# Nanobody design against a bacterial STAS domain-containing protein

The nanobody (VHH) covered a surface of the target, a bacterial STAS domain-containing protein, made of helical segments and the loops beside them. The helices offered hydrophobic side chains and an arginine, and the loops offered several acidic residues. All structures and binding outcomes described here were computed, and none was measured.

Target sequence: MQIVKIKQDMDAAAMASMKSEFEVLAASPKGIRLDLEKVEFIDSSGVGGIVFLFKRLRERSLDLSLINVDGQPLRLMQELRLGFLIKDIGGDLA

Starting nanobody: EVQLLESGGGLVQPGGSLRLSCAASGRTSSIYNLAWFRQAPGKERELVSEITRSGRTNYADSVKGRFTISRDNSKNTLYLQMNSLKPEDTAVYYCNALALVGDDIVQYWGQGTLVTVSS

Folding the sequences together gives this model.
Amino acid sequence: MQIVKIKQDMDAAAMASMKSEFEVLAASPKGIRLDLEKVEFIDSSGVGGIVFLFKRLRERSLDLSLINVDGQPLRLMQELRLGFLIKDIGGDLA
Amino acid sequence: EVQLLESGGGLVQPGGSLRLSCAASGRTSSIYNLAWFRQAPGKERELVSEITRSGRTNYADSVKGRFTISRDNSKNTLYLQMNSLKPEDTAVYYCNALALVGDDIVQYWGQGTLVTVSS
């Protein structure tokens, strides 16, 4: 499991600047966990990046999970029914 | 389950102050976000203010500097201090919570409390 901290909001400009990093993560030999503690805003570009990463890892039988999701990103993920990606820091998803 | 119960609404004159409370009960440890929404007659429900589990706050532009959201974790209670009230603040105010339950993000609403700002 590789934990990656996202250090900026996830809008179109940010996702463009992180394109190479996300391509490397999609090729990771390990499952990926994104830490969104510092992410206060996410839009369709950010969600697109997360879904891209999820699909690429799943093709290789690896998992993507998210931690420290709250605020606007949590509300958007609720609207998009992406709660299955979120893992509580306590180690248990009930 | 999470249950939310608002209180503190009422009639107040312009320029006055009011404090809303929202008592949370049930599985409150699963709550990630707490928020206040409001709905004025004939308008859509809008986010007024939000406080995250980490303590970050957000406010609608129309209430910045006048309203303050806070929570008391020992009492599982969310507050909204409303100062310098205007007739435009007249609305039913709703407490809202987002919680992670299994693989789902679940949204809970209170019943609402009416705030009327009128001379």

Numbering is sequential along each chain and follows no antibody scheme. Each design made one swap in the incumbent, the best binder so far, and was compared with it.

Design 1. L100T, in CDR3, weakened predicted affinity for the target. Binder Leu100 had rested against target Ile86, whereas the threonine variant could not be placed with confidence. A shorter, more polar side chain probably covered the isoleucine less well. The starting binder remained the incumbent.

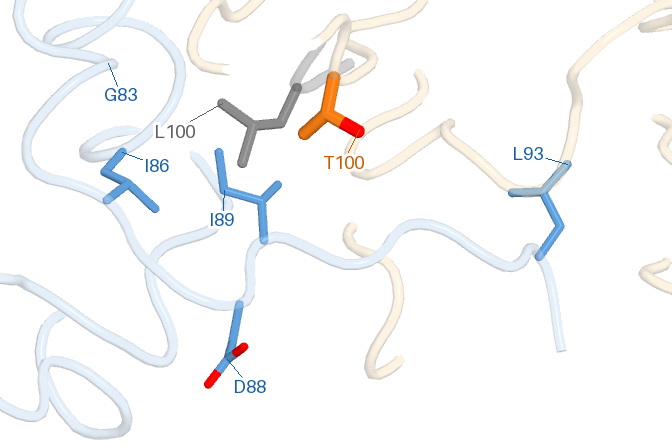
L100T near target Ile86 and Asp88, with the old side chain in gray, the new one in orange and target residues in blue. Only one of the repeated predictions is pictured each time, with dashes for its possible hydrogen bonds; the text follows the consensus of the predictions, so the two can differ.

Design 2. With L98Y in CDR3, the binder was predicted to bind less strongly, and the swap was dropped. Tyrosine kept the leucine's contacts with target Leu74 and Arg75 and also reached Gln78. However, binder Phe37 lost its packing against Arg75, and binder Asn96 lost its hydrogen bond to it. The larger ring may have disturbed the setting of that arginine.

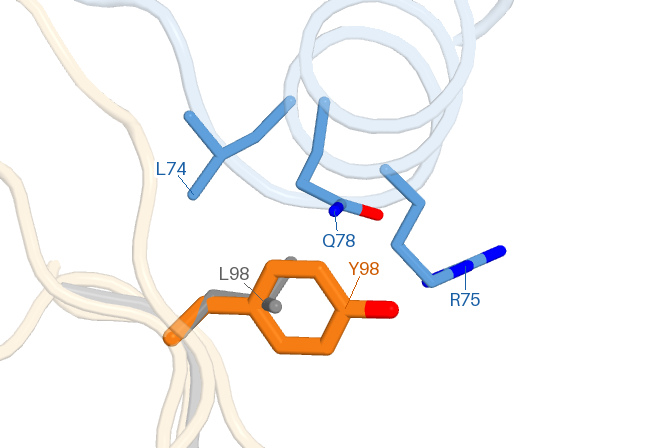
L98Y beside target Leu74, Arg75 and Gln78.

Design 3. When N33H was introduced into CDR1, modelled binding declined, so the incumbent stood. Binder Asn33 had hydrogen-bonded to the backbone of target Gly71, and the histidine variant had no reliable placement. Glycine lets a partner approach closely, and a rigid ring may have fitted that space poorly.

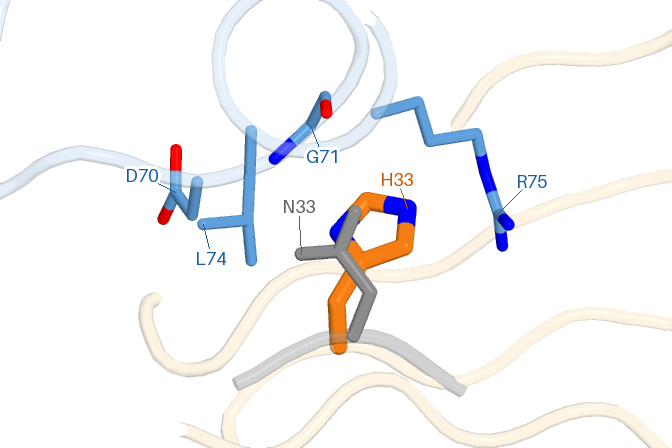
N33H laid onto the earlier design's pose, near target Asp70 and Gly71.

Design 4. For L100F, the computed outcome was about level with the incumbent, which stayed. Phenylalanine only grazed target Gly83, Ile86 and Asp88. Elsewhere, the hydrogen bond to the target Gly71 backbone passed from binder Asn33 to Glu50, binder Thr52 lost its bond to target Asp70, and some packing shifted. A large hydrophobic residue seemed tolerable here, without offering an advantage.

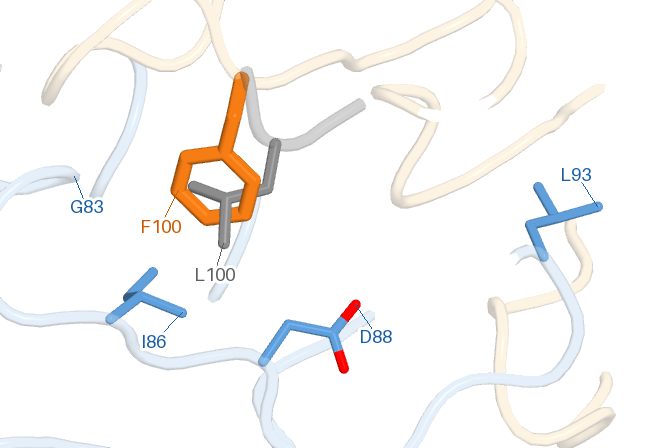
L100F near target Gly83, Ile86 and Asp88.

Design 5. After T52R in CDR2, the complex was expected to form less readily, and the swap was discarded. Binder Thr52 had packed against target Asp70 and hydrogen-bonded to it, while the arginine variant gave no dependable binding geometry. A positive charge might seem to suit an aspartate, but arginine was perhaps too long for a place that threonine already filled.

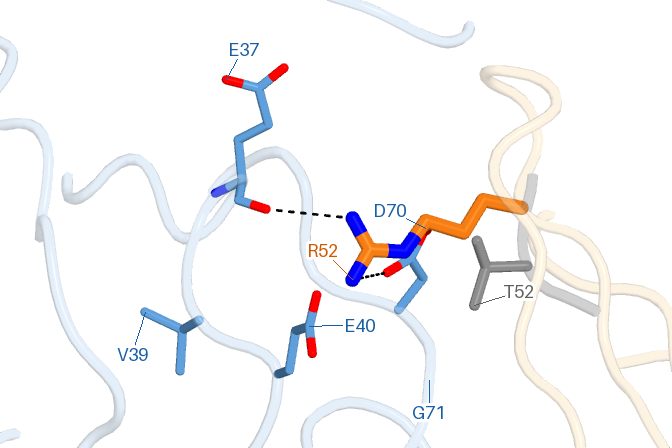
T52R near target Glu40, Asp70 and Gly71.

Design 6. E50G, in CDR2, sharply weakened predicted affinity and was not kept. Binder Glu50 had formed a salt bridge with target Arg75 and lain against Gly71. Glycine could supply neither the charge nor the bulk, and the position of the binder became uncertain.

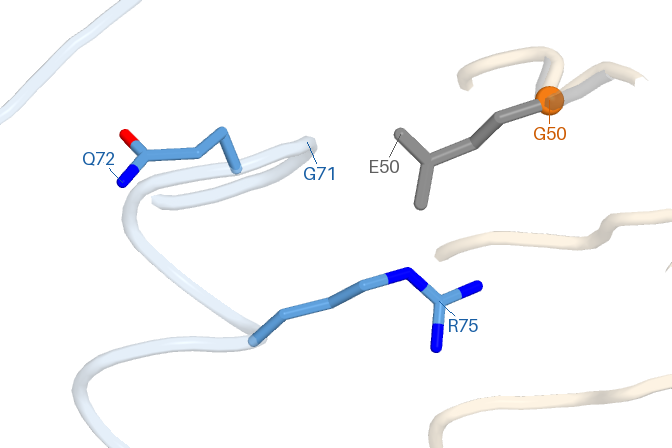
E50G laid onto the earlier design's pose, near target Gly71 and Arg75.

Design 7. With Y32R in CDR1, the binder was predicted to bind far more strongly, and it became the incumbent. Binder Tyr32 had simply leaned on target Leu74 and Asp88. Arginine kept the Leu74 contact and formed a salt bridge with Asp88, against which binder Leu100 now also packed. Arginine probably suited this spot because its hydrocarbon stem can lie along a leucine while its tip pairs with a carboxylate.

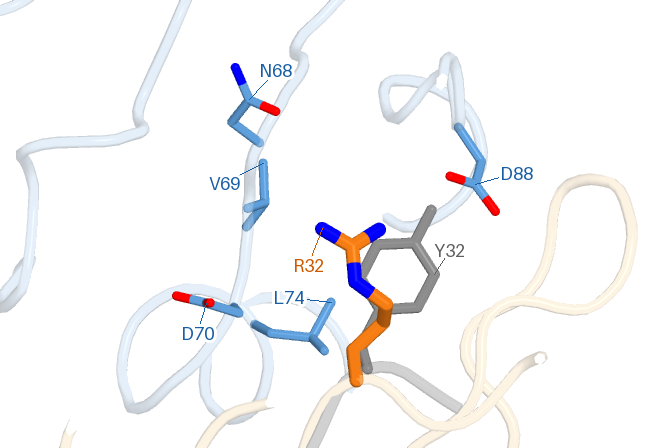
Y32R beside target Leu74 and Asp88.

Design 8. When S29T was introduced into CDR1, modelled binding held steady, and serine was retained. Neither residue made lasting contact with the target, so the extra methyl group apparently had little to act on.

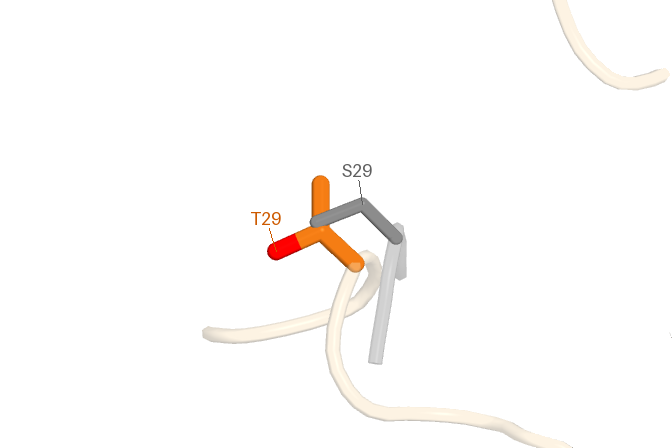
S29T, with no target residue close enough to be drawn.

Design 9. For R56T in CDR2, the computed outcome was weaker binding, and the incumbent stayed. Binder Arg56 had packed against target Glu40 and formed salt bridges with both Glu40 and Asp70. Threonine, short and uncharged, made no persistent contact, which suggested that this acidic patch favored a long, positive side chain.

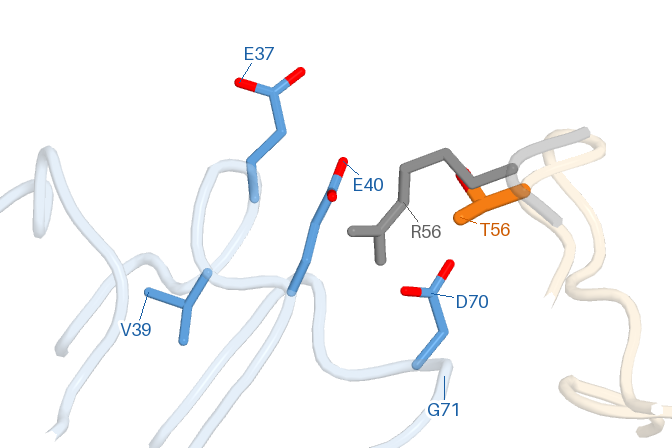
R56T near target Glu40 and Asp70.

Design 10. After R32T, the complex was expected to form much less readily, so arginine stayed. Threonine still touched target Leu74, but the salt bridge with Asp88 was gone. This supported the inference that the charge pair accounted for much of the benefit of binder Arg32.

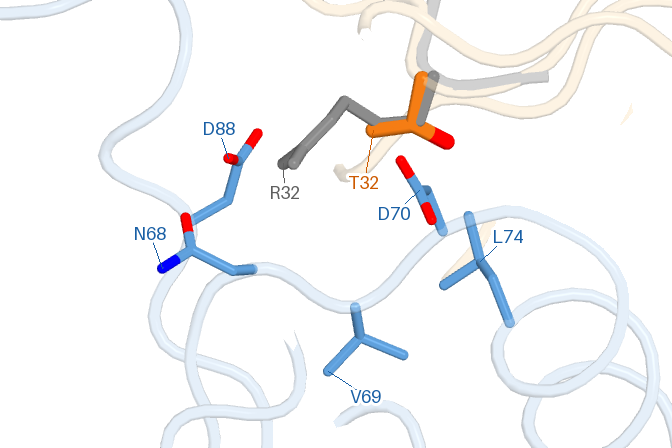
R32T near target Leu74 and Asp88.

Design 11. I105Y, in CDR3, greatly weakened predicted affinity and was rejected. Binder Ile105 had nestled among target Leu74, Met77, Gln78, Gly83 and Ile86, a largely hydrophobic site. No trustworthy arrangement emerged with tyrosine, whose long ring and hydroxyl were probably hard to accommodate there.

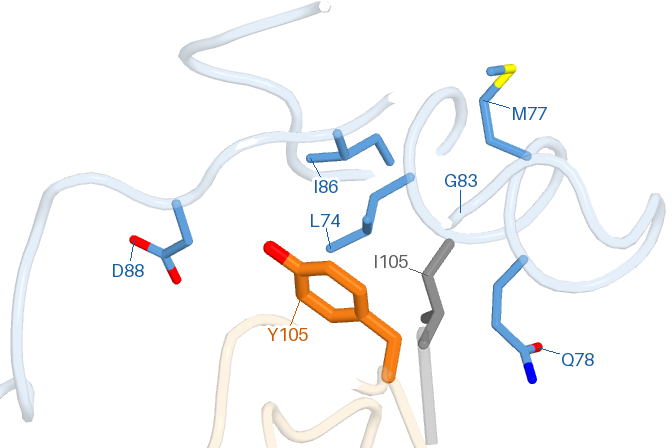
I105Y among target Leu74, Met77, Gln78, Gly83 and Ile86.

Design 12. With E50N, the binder was predicted to bind far less strongly, and glutamate was retained. Asparagine is polar but shorter and neutral, so it could not replace the salt bridge with target Arg75. As with glycine, the complex could not be modelled with confidence. Together, these swaps suggested a need for the charge of binder Glu50, its reach, or both.

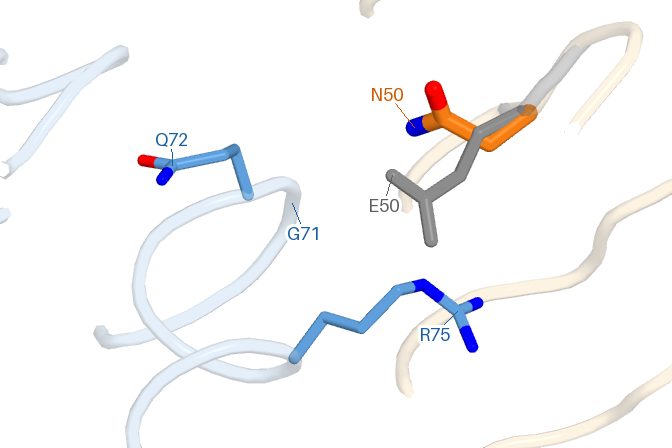
E50N laid onto the earlier design's pose, near target Gly71 and Arg75.

Design 13. When L100R was introduced, modelled binding declined steeply, and the incumbent stood. Arginine kept the packing against target Ile86 and Asp88 and added a hydrogen bond to the Ile86 backbone, while binder Leu98 reached target Gln78. However, binder Ile105 lost contact with target Met77, Gly83 and Ile86. The new contacts apparently did not make up for loosening that hydrophobic cluster.

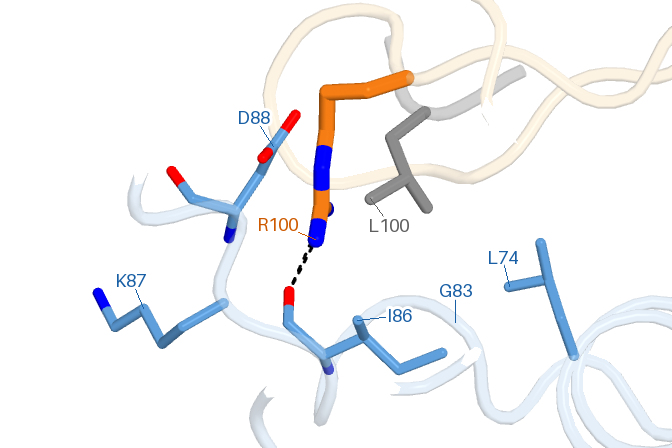
L100R near target Gly83, Ile86 and Asp88.

Design 14. For R56F, the computed outcome was much weaker binding, and the swap was dropped. Phenylalanine still lay against target Glu40 but could not form the salt bridges with Glu40 and Asp70. Bulk seemed no substitute for charge, and a nonpolar ring may have been especially unwelcome beside carboxylates.

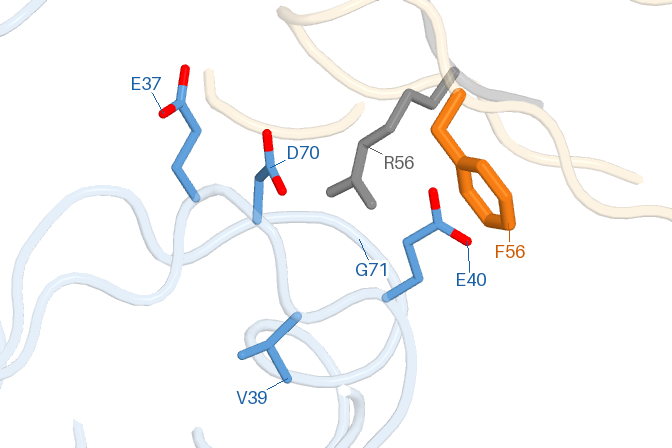
R56F near target Glu40 and Asp70.

Design 15. After N33L, the complex was expected to form more readily, and this design became the incumbent. Leucine gave up the hydrogen bond to the target Gly71 backbone but still packed against that residue. The backbone of binder Arg53 gained a hydrogen bond to target Asp70, while binder Arg56 lost its salt bridge to the same aspartate. This exchange did not clearly explain the gain, though leucine may have fitted against the glycine better than either asparagine or histidine.

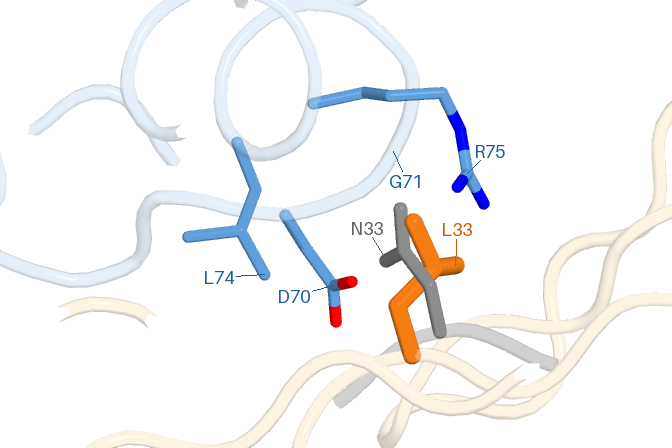
N33L near target Asp70, Gly71 and Leu74.

Design 16. R32P weakened predicted affinity and was not kept. Proline touched target Leu74 but, like threonine, offered no charge to Asp88. Binder Arg56 regained its salt bridge with target Asp70, and the backbone of binder Arg53 lost its bond there. The missing charge pair with Asp88 was again the likeliest cause, although proline may also have constrained the loop.

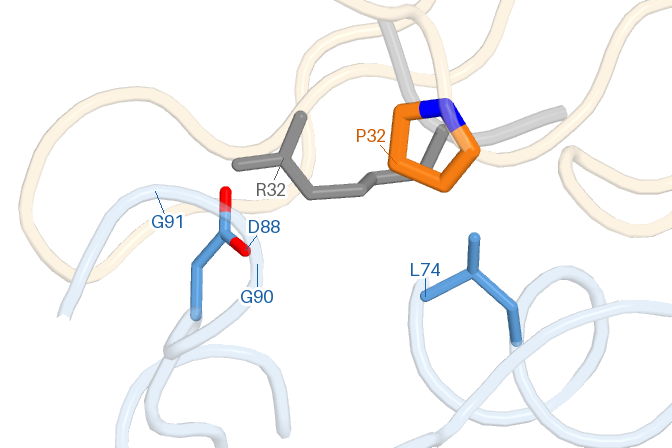
R32P near target Leu74 and Asp88.

Design 17. With R53Y in CDR2, the binder was predicted to bind more strongly, and it became the incumbent. Binder Arg53 had formed a salt bridge with target Asp88. Tyrosine gave that up, kept the backbone hydrogen bond to Asp70, packed against target Gly91 and hydrogen-bonded to the backbone of Asp92. With binder Arg32 already paired to Asp88, another positive charge may have been less useful than a ring able to lie against this loop.

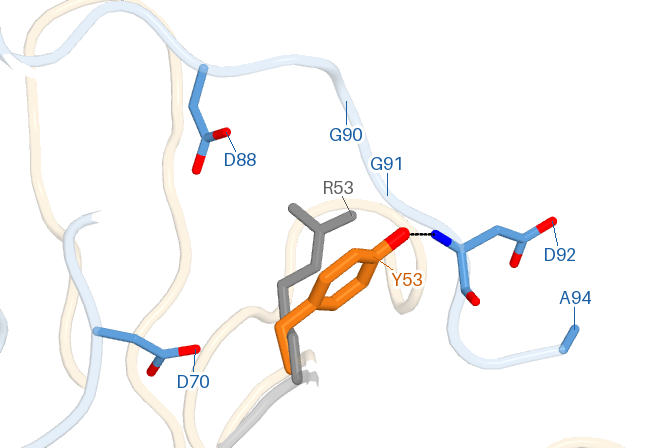
R53Y near target Asp70, Asp88, Gly91 and Asp92.

Design 18. When V101K was introduced into CDR3, modelled binding was essentially unchanged, and valine stayed. Neither side chain consistently engaged the target. Binder Tyr53 lost its contacts with target Gly91 and Asp92 at no evident cost, which cast doubt on how far those contacts explained the gain from R53Y.

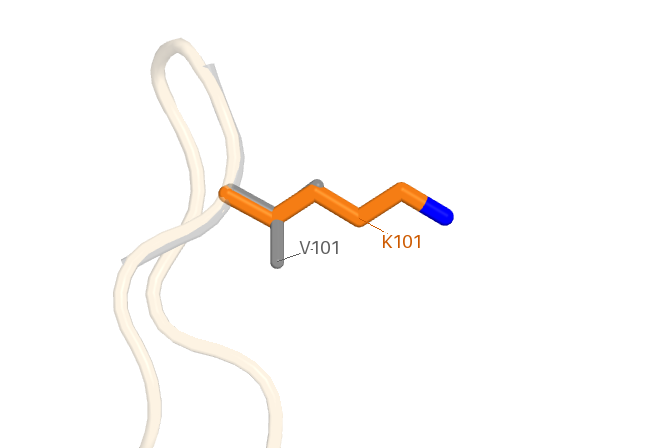
V101K, with no target residue near enough to be shown.

Design 19. For L98I, the computed outcome was far weaker binding, and the incumbent stayed. Binder Leu98 had by then packed against target Leu74, Arg75 and Gln78, whereas isoleucine reached only Leu74. Binder Tyr53 also lost its contacts with target Gly91 and Asp92. Isoleucine has the same mass as leucine but branches nearer the backbone, so this result, like that for tyrosine, suggested a site sensitive to shape.

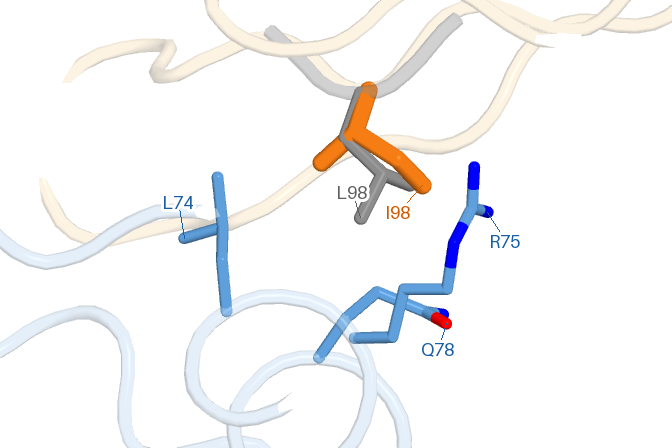
L98I beside target Leu74, Arg75 and Gln78.

The best binder overall was design 17, which carried Y32R, N33L and R53Y. It was predicted to bind far better than the starting nanobody, and its interface was modelled with confidence.

Final nanobody: EVQLLESGGGLVQPGGSLRLSCAASGRTSSIRLLAWFRQAPGKERELVSEITYSGRTNYADSVKGRFTISRDNSKNTLYLQMNSLKPEDTAVYYCNALALVGDDIVQYWGQGTLVTVSS

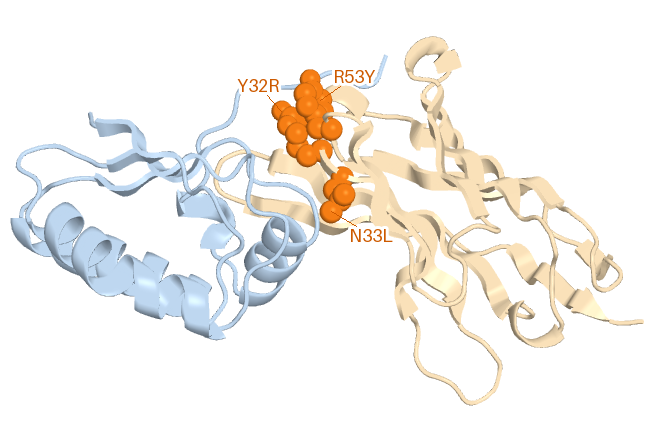
The whole final complex, with the target in pale blue, the binder in pale orange and the Y32R, N33L and R53Y side chains as orange spheres.

Against this target, the predictions favored well-placed charge pairs: binder Arg32 with target Asp88, binder Glu50 with target Arg75, and binder Arg56 with target Glu40. Every neutral replacement tried at those positions lowered predicted binding. Binder Phe37 and Asn96 also met Arg75, and binder Asp103 formed a backbone hydrogen bond with target Phe84, but these residues were never varied.

The predictions also favored closely fitting aliphatic side chains, with binder Leu98 against target Leu74, Arg75 and Gln78, and binder Ile105 in the site bounded by Leu74, Met77 and Ile86. Position 100 did best with a sizeable hydrophobic residue, either leucine or phenylalanine. Along the target's loops, the preferred binder residues were leucine at 33 against Gly71, a small threonine at 52 against Asp70, and tyrosine at 53 near Gly91 and Asp92.

Besides losing a charge pair, the changes to avoid, as modelled, were tyrosine at 98 or 105, isoleucine at 98, histidine at 33, threonine at 100, and arginine at 52 or 100, even with a target aspartate close by.